The target is the alanyl-transfer RNA synthetases family profile domain-containing protein from Paenibacillus dendrobii.

Target sequence: MQNPNIDYGGRLERVATALNGDKDIYNTAFFLNPKKKLMELSGKQYTDVLKSFRIILDHVRAATFLINDGAEPANSDAGYITRRLLRRAIRAGKKIGIQGSFVGELSEVYIDEATAYEDLIGNKKKVIEIVNKEENLFYRTLQQGEFEIQNILRIRVKLQVQMPFVFTKHMGFPWS

Starting antibody Fv, numbered sequentially along each chain: VH: EVQLQQSGPELVKPGASVKISCKASGYIFTLYDMNWMKQSPEKSLEWIGEIDPDDGYITDNQKFKAKATLTVDKSSSTAYMQLKSLTSEDSAVYYCARGPLNYWGQGTSVTVSS VL: DIVLTQSPASLAVSLGQRATISCRASESVDEGGGADLQWYQQKPGQPPKVLIYAATKLASGVPARFSGSGSGTDFSLNIHPVEEDDIAMYFCQQQFDLRITFGGGTKLEIK

Predicted structure:
């Protein structure tokens, strides 16, 4: 679907809130088991890290449904939105102390709970593979930046050791 | 009608700082990254960095890390870039652009002269 | 960073003829789902305007005489037929590795 059902996640959440009358949509049935899983992964309670949990819960669900509708993470079209949602969720997970990859595990909970959506259940493996691929790409990109910084620092230290006379001269010692 | 309105031209002395604004309208500000580019007089384009307006996360070009500071004000839907310790090499046109770079501001000319 | 090398730096073409601009990436910007390669037009005193995204897809409102092709590391922008309105600078751009780089630009003139 070229223009995926963006309302799929958002519309369901708004309907559930209206029917339930609950102002905190993250206490609805749509989020009970995902919320439990996220507490396991982070070691945190929902009430202690509300903002980060809400970002993760909302964005991973939305991305899962978007990917199932064909909006795979990309830098254009609907896939741009999918990519941003996943990246925000990953950053929020790191902020609250989640170690390693986690988004695929959370997507799996959403998929297993989506019993009314047979096409999503049938696409479970594909959707999780796409989510995991994107999370791995994001981590590689971050590690590339960190590696370049560490490599620059390692080279600078190496040059400092190999050229002690330059350092001694700058500190006021005689050049030898 | 996506619009990015940048602040006006700057004529500044070496060593000064300048803060360029980029006011967004016509879309939900926090849904798209904001990018900044430098275009020097020889017309080469360089990416300075991007900021996620929702959480303030910055991905930058190492070349500009010490030169540019990116911020946002969500309440006014405005992105900012501060350039510090200006030299003649910083004289350029600076653009903001919404990800994925399909909407650009009009540009802000910065001229550094004594 | 992924380096984008454009050629030629300058191109003069007669009205109605074909202009072809090349962009080569120092490493692949295409990982099986489509290339992350864009083309921009910039007229004097104006910001860049996107023409082509994902290497081959025409941006909204852009005339069909613009087309993009290529994959992996080698990409082309084609303009056919060239019109007077096409006098501009043209840039390729990538964000495959989440870091943006641009080609050096190509100036198109009418002969």
């Amino acid at each position: 679907m070229q223009n995926p059902n963006i309302d799929y996640g958002g519309r369901l959440e708004r309907v559930a809130t209206a029917l339930n009358g609950d102002k905190d949509i993250y206490n609805t049935a749509f989020f009970l088991n995902p919320k439990k899983k996220l507490m396991e992964l982070s070691g945190k309670q929902y009430t202690d890290v509300l903002k980060s949990f809400r970002i993760i819960l909302d964005h991973v669900r939305a991305a899962t449904f978007l990917i199932n509708d064909g909006a795979e993470p990309a830098n254009s079209d609907a896939g741009y939105i999918t990519r941003r949602l996943l990246r925000r969720a990953i950053r929020a997970g790191k902020k609250i102390g989640i170690q390693g990859s986690f988004v695929g595990e959370l997507s799996e909970v959403y998929i297993d709970e989506a019993t009314a959506y047979e096409d999503l259940i049938g696409n479970k493996k594909k959707v999780i593979e796409i989510v995991n691929k994107e999370e791995n790409l994001f981590y590689r990109t971050l590690q590339q930046g960190e590696f370049e910084i560490q490599n620059i620092l390692r080279i600078r230290v190496k040059l400092q050791v190999q050229m002690p006379f330059v350092f001694t001269k700058h500190m006021g010692f005689p050049w030898s | 009608e996506v619009q990015l309105q940048q602040s006006g031209p700057e004529l500044v002395k070496p060593g000064a700082s300048v803060k360029i604004s980029c006011k967004a309208s016509g879309y939900i500000f926090t849904l798209y990254d904001m990018n900044w580019m430098k275009q020097s007089p020889e017309k080469s384009l360089e990416w300075i960095g991007e900021i996620d307006p929702d959480d303030g996360y910055i991905t930058d070009n190492q070349k500009f890390k010490a030169k540019a500071t990116l911020t946002v004000d969500k309440s006014s839907s405005t992105a900012y870039m501060q350039l510090k310790s200006l030299t003649s090499e910083d004289s350029a046109v600076y653009y903001c652009a919404r990800g994925p770079l399909n909407y650009w501001g009009q540009g802000t000319s910065v001229t550094v002269s004594s | 960073d992924i380096v984008l090398t454009q050629s030629p730096a300058s191109l003069a073409v007669s009205l109605g003829q074909r202009a072809t601009i090349s962009c080569r990436a120092s490493e692949s910007v295409d990982e099986g789902g489509g290339a992350d390669l864009q083309w921009y037009q910039q007229k004097p005193g104006q910001p860049p305007k996107v023409l082509i995204y994902a290497a081959t897809k025409l941006a909204s409102g852009v005339p069909a005489r613009f087309s993009g092709s290529g994959s992996g590391t080698d990409f082309s922008l084609n303009i056919h037929p060239v019109e007077e309105d096409d006098i501009a600078m043209y840039f390729c751009q990538q964000q495959f590795d989440l870091r943006i780089t641009f080609g050096g630009g190509t100036k198109l003139e009418i002969k």

All structures and binding effects here are computed rather than measured.

## Mutant 1

Problem: Assume heavy-chain G99Y (CDR-H3) and light-chain L98I (CDR-L3) are introduced. Is binding predicted to drop?

Solution: Yes, it is predicted to drop sharply, and the starting design remains the incumbent. Heavy-chain G99 only grazes target Y80, while light-chain L98 rests against target F138 and T141. The mutant cannot be placed reliably on the target. Tyrosine may be too large for the glycine's space, but either mutation could be responsible.

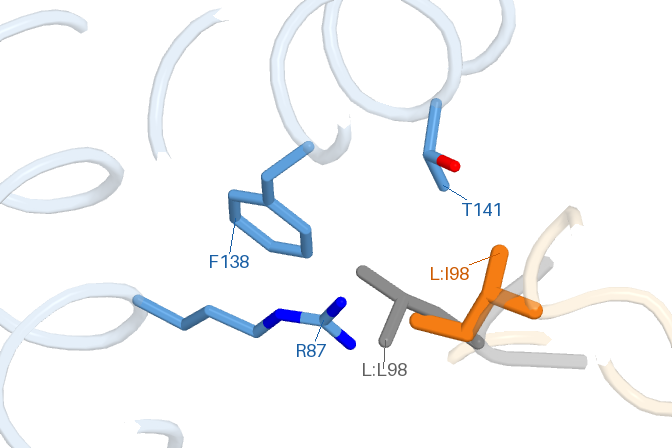
Light-chain L98I with target R87, F138 and T141, showing the old side chain in gray, the new in orange and target residues in blue. Each close-up shows one of several predicted models, with close polar atoms joined by dashes; the text counts only contacts that most of the models share.

## Mutant 2

Problem: Is predicted binding preserved, improved or reduced following heavy-chain D52Y (CDR-H2) and light-chain Q95Y (CDR-L3)?

Solution: Greatly reduced, so the incumbent stays. Heavy-chain D52 forms salt bridges with target R84, R88 and R91, and light-chain Q95 has a backbone hydrogen bond with target N75. No trustworthy model of the new complex emerges. Replacing a negative charge among three arginines with a bulky ring is plausibly costly, though Q95Y may share the blame.

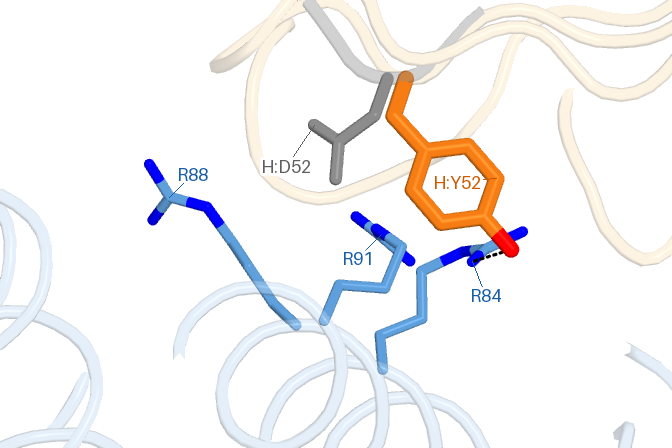
Heavy-chain D52Y with target R84, R88 and R91.

## Mutant 3

Problem: Following heavy-chain Y32I (CDR-H1) and light-chain Y53N (framework), how does the binder compare with the incumbent?

Solution: It is predicted to bind comparably and is not kept. Heavy-chain Y32 lies against target Y80 and I81, whereas isoleucine reaches only Y80. Light-chain Y53 contacts target S76 and D77 and hydrogen-bonds to D77, whereas asparagine retains only S76. These losses cost little, suggesting that neither ring is essential.

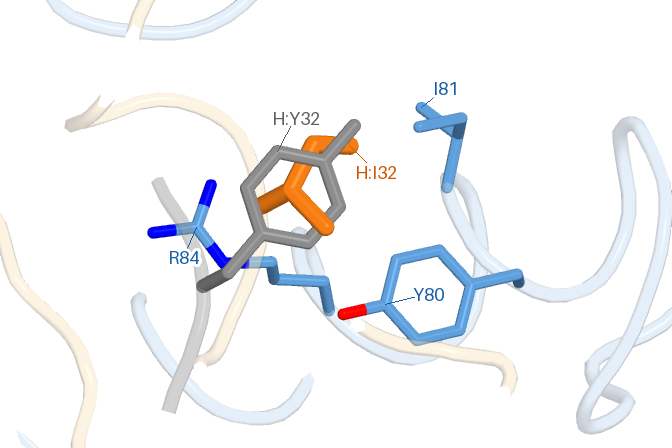
Heavy-chain Y32I with target Y80, I81 and R84.

## Mutant 4

Problem: Is it correct to say that heavy-chain I28T/L31S, both in CDR-H1, outperforms the incumbent in predicted binding?

Solution: Correct, and it becomes the incumbent. Heavy-chain position 28 has no lasting target contact either way, and S31 keeps the backbone hydrogen bond that L31 makes with target R84. Elsewhere, light-chain D36 gains a salt bridge with target R83. Small polar side chains may suit this loop better than hydrophobic ones, but the local contacts do not explain the gain, and neither mutation can be credited alone.

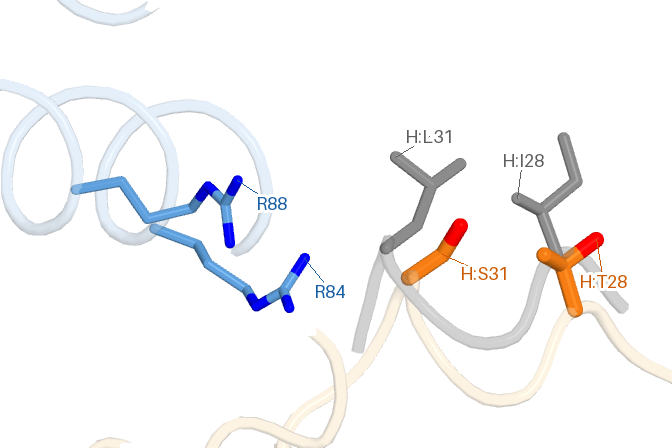
Heavy-chain I28T/L31S with target R84 and R88.

## Mutant 5

Problem: Does light-chain R99P, in CDR-L3, strengthen predicted binding?

Solution: No, it stays about the same, and the incumbent stands. Light-chain R99 merely brushes target Q144, and proline makes no persistent contact. The binder shifts, and light-chain L98 loses its packing against target F138. Neither the arginine nor that packing appears to contribute much.

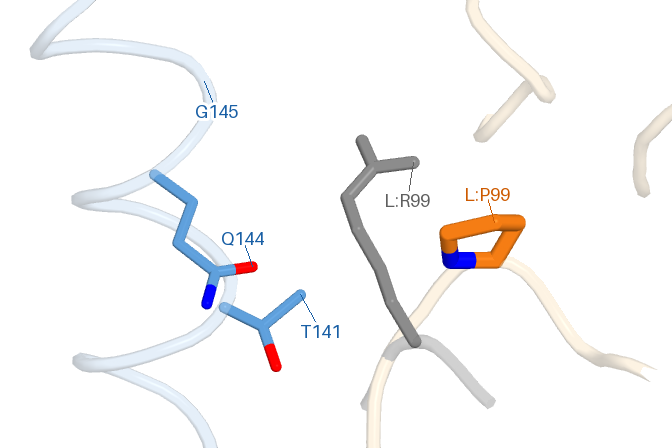
Light-chain R99P with target T141, Q144 and G145.

## Mutant 6

Problem: Could you say whether light-chain A35G/D36T, in CDR-L1, is a favourable change for binding?

Solution: It is predicted to be neutral and is set aside. Light-chain position 35 stays clear of the target. D36 lies against target N75 and pairs with target R83, while uncharged threonine gives up the salt bridge and only skims N75. That bridge therefore seems dispensable, making it a doubtful explanation for Mutant 4.

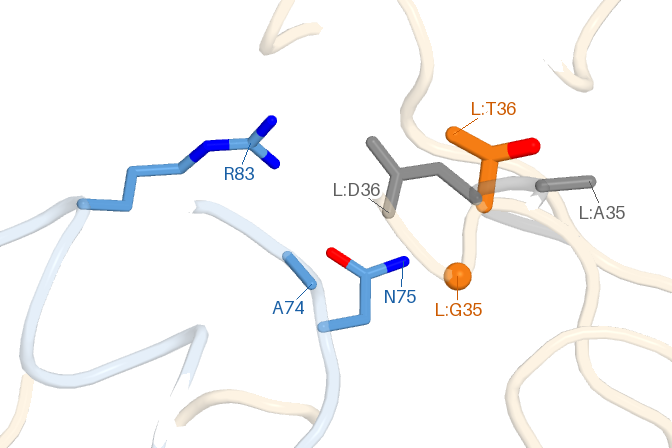
Light-chain A35G/D36T with target A74, N75 and R83.

## Mutant 7

Problem: Assume heavy-chain D33G/D54F, in CDR-H1 and CDR-H2 respectively, is introduced. Is binding predicted to drop?

Solution: No, it is predicted to rise, and this is the new incumbent. Heavy-chain D54 packs and forms a salt bridge with target R88. Phenylalanine gives up the charge but lies against R88 and reaches I55 and H59, also on helical parts of the target. G33 keeps the backbone hydrogen bond to target Y80, losing the aspartate's other hydrogen bond to Y80 and its salt bridge with R84.

The binder repositions, and heavy-chain E50 now pairs with R84. Heavy-chain T30 moves its backbone hydrogen bond from R84 to R88, heavy-chain S31 loses its bond to R84, and light-chain D36 parts from R83. Broader packing with a replacement salt bridge could explain the gain, though this mutant does not separate the two mutations.

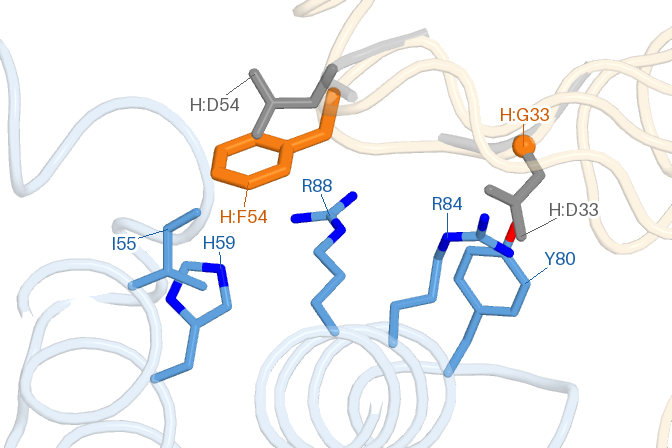
Heavy-chain D33G/D54F with target I55, H59, Y80, R84 and R88, the old binder overlaid on the new pose.

## Mutant 8

Problem: Is predicted binding preserved, improved or reduced following light-chain L98G in CDR-L3?

Solution: Improved, and the mutation is carried forward. In the incumbent, light-chain L98 sits against target R87, F138 and T141. Glycine makes no stable contact, and the binder shifts. Lost contacts do not themselves explain a gain, but removing bulk or loosening the loop may let the rest of the interface settle.

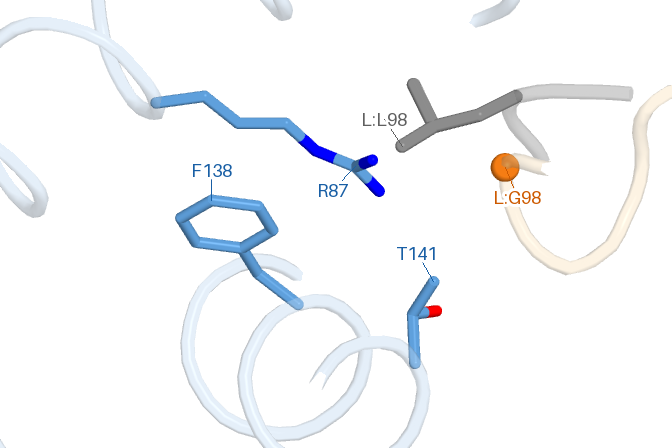
Light-chain L98G with target R87, F138 and T141.

## Mutant 9

Problem: Following light-chain D30N, in CDR-L1, how does the binder compare with the incumbent?

Solution: Its predicted binding is comparable, so the incumbent stays. Although the binder moves, neither aspartate nor asparagine engages the target consistently. A charge with no partner across the interface probably matters little.

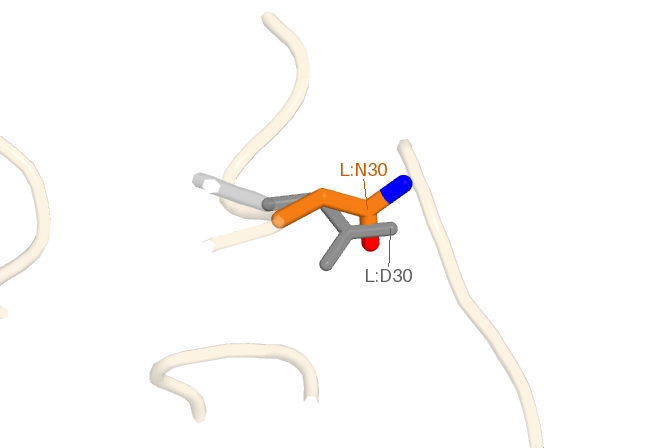
Light-chain D30N, with no target residue close enough to be drawn.

## Mutant 10

Problem: Is it correct to say that heavy-chain D52E, in CDR-H2, outperforms the incumbent in predicted binding?

Solution: Incorrect; it underperforms and is dropped. Like aspartate, glutamate packs against target R84 and forms salt bridges with R84, R88 and R91, so the contacts alone do not explain the decline. The binder does shift, suggesting that the extra methylene forces a poorer fit. Together with Mutant 2, this hints that size matters here as well as charge.

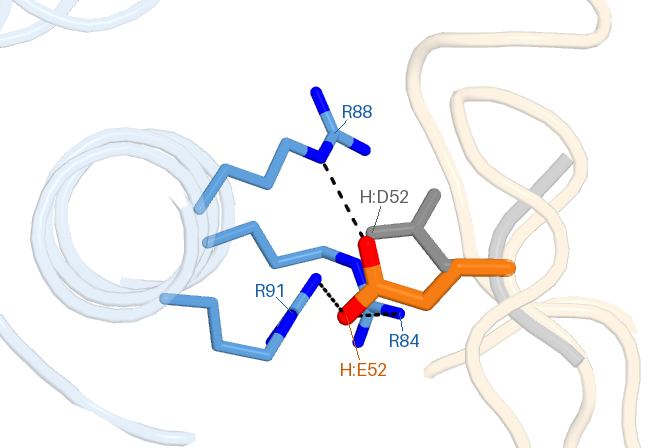
Heavy-chain D52E with target R84, R88 and R91.

## Mutant 11

Problem: Does light-chain G32S, in CDR-L1, strengthen predicted binding?

Solution: No, it stays about level, and the mutation is not kept. Light-chain G32 has no regular target partner. With the binder shifted, serine just grazes target E72 and P73, apparently too lightly to matter.

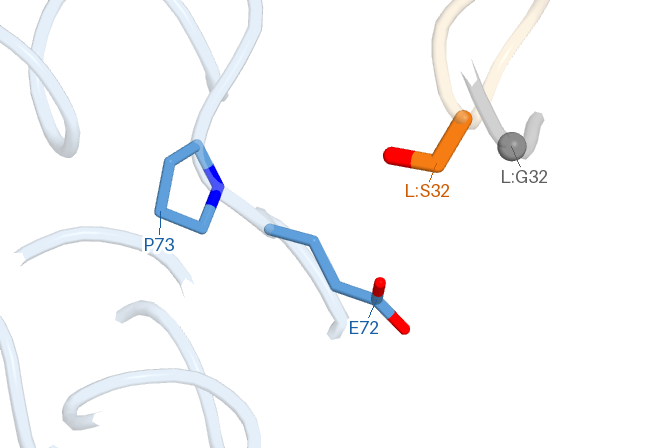
Light-chain G32S with target E72 and P73, the old binder overlaid on the new pose.

## Mutant 12

Problem: Could you say whether heavy-chain F54D, in CDR-H2, is a favourable change for binding?

Solution: It is predicted to be unfavourable, so the incumbent stands. Aspartate recovers the salt bridge with target R88 but loses target I55 and H59. New packing between light-chain F96 and target L137 does not make up the difference. This reversal isolates one mutation from Mutant 7 and suggests that broad aromatic packing is worth more here than another charge pair.

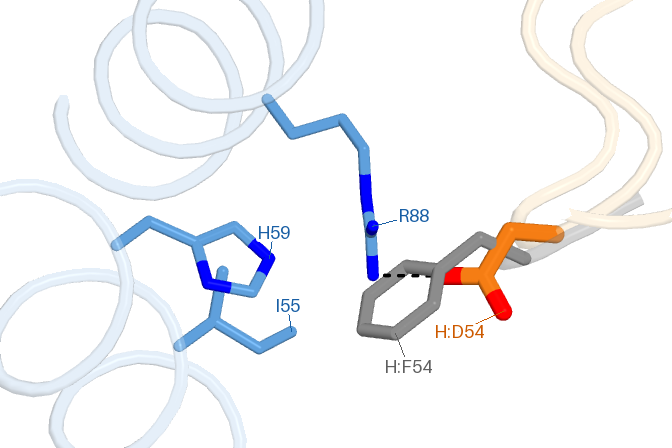
Heavy-chain F54D with target I55, H59 and R88.

## Mutant 13

Problem: Assume heavy-chain Y57E, in CDR-H2, is introduced. Is binding predicted to drop?

Solution: Yes, it is predicted to drop, and the incumbent stays. Both side chains lie against target R91, but glutamate forms no salt bridge with it, and the binder shifts. A flat ring probably suits the arginine better, particularly as heavy-chain D52 and D55 already supply negative charge.

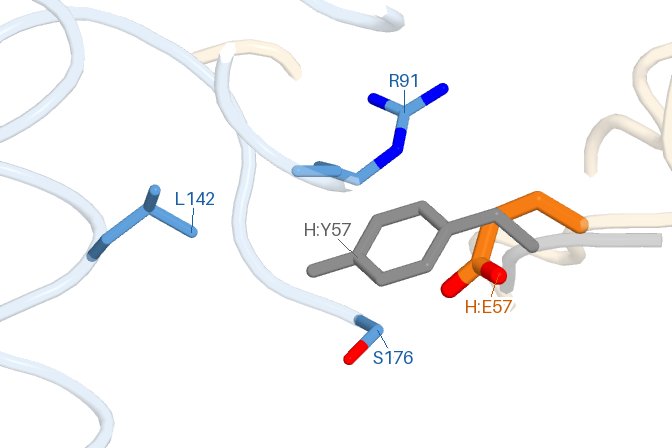
Heavy-chain Y57E with target R91, L142 and S176.

## Mutant 14

Problem: Is predicted binding preserved, improved or reduced following heavy-chain S31L (CDR-H1) and light-chain G32S (CDR-L1)?

Solution: Preserved, and the incumbent is retained. Heavy-chain S31 lightly touches target Y80, I81, R84 and R88. As the binder shifts, leucine packs against I81 and makes a backbone hydrogen bond with R88, while light-chain S32 brushes target K133. Since G32S alone is neutral, heavy-chain position 31 seems to accept either side chain in this background.

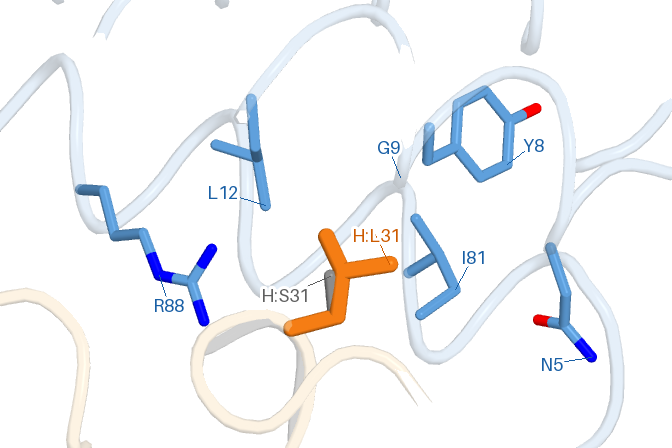
Heavy-chain S31L with target residues including I81 and R88, the old binder overlaid on the new pose.

## The overall best design

Mutant 8 is the best, combining heavy-chain I28T/L31S/D33G/D54F with light-chain L98G. It is predicted to bind far better than the starting design, with moderate confidence in the modelled interface.

Final sequence: VH: EVQLQQSGPELVKPGASVKISCKASGYTFTSYGMNWMKQSPEKSLEWIGEIDPFDGYITDNQKFKAKATLTVDKSSSTAYMQLKSLTSEDSAVYYCARGPLNYWGQGTSVTVSS VL: DIVLTQSPASLAVSLGQRATISCRASESVDEGGGADLQWYQQKPGQPPKVLIYAATKLASGVPARFSGSGSGTDFSLNIHPVEEDDIAMYFCQQQFDGRITFGGGTKLEIK

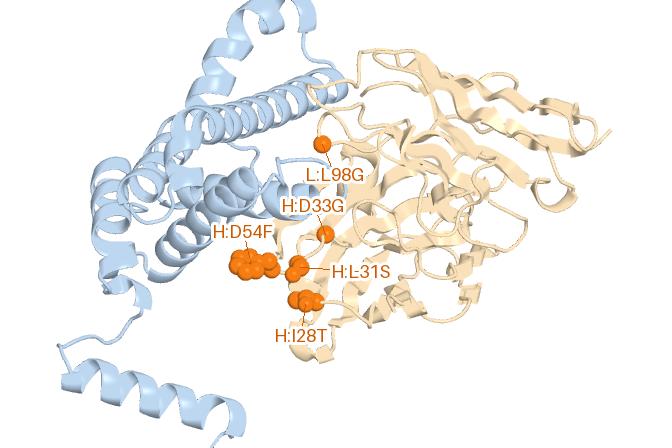
The final complex, with the target pale blue, the binder pale orange and side chains that differ from the start as orange spheres.

## What this target wants

The predictions favour a CDR-H2 that meets the target's helical arginines with both acids and rings. Heavy-chain D52 pairs with R84, R88 and R91, supported by E50 at R84 and D55 at R91. Heavy-chain F54 covers target I55, H59 and R88, and Y57 lies against R91.

Nearby, heavy-chain T30 and G33 make backbone hydrogen bonds with target R88 and Y80, while Y32 and P100 pack against Y80. Light-chain D36, Y53, K57 and Q95 meet the target's N75–D77 loop, although changes at 36 and 53 are tolerated. Light-chain position 98 does better with glycine than leucine.

The predictions argue against lengthening heavy-chain D52 or replacing the rings at heavy-chain 54 and 57 with acids, however inviting the arginines look. They also warn against the pairs that put tyrosine at heavy-chain 99 or 52, and offer little reward for the peripheral changes tried in CDR-L1.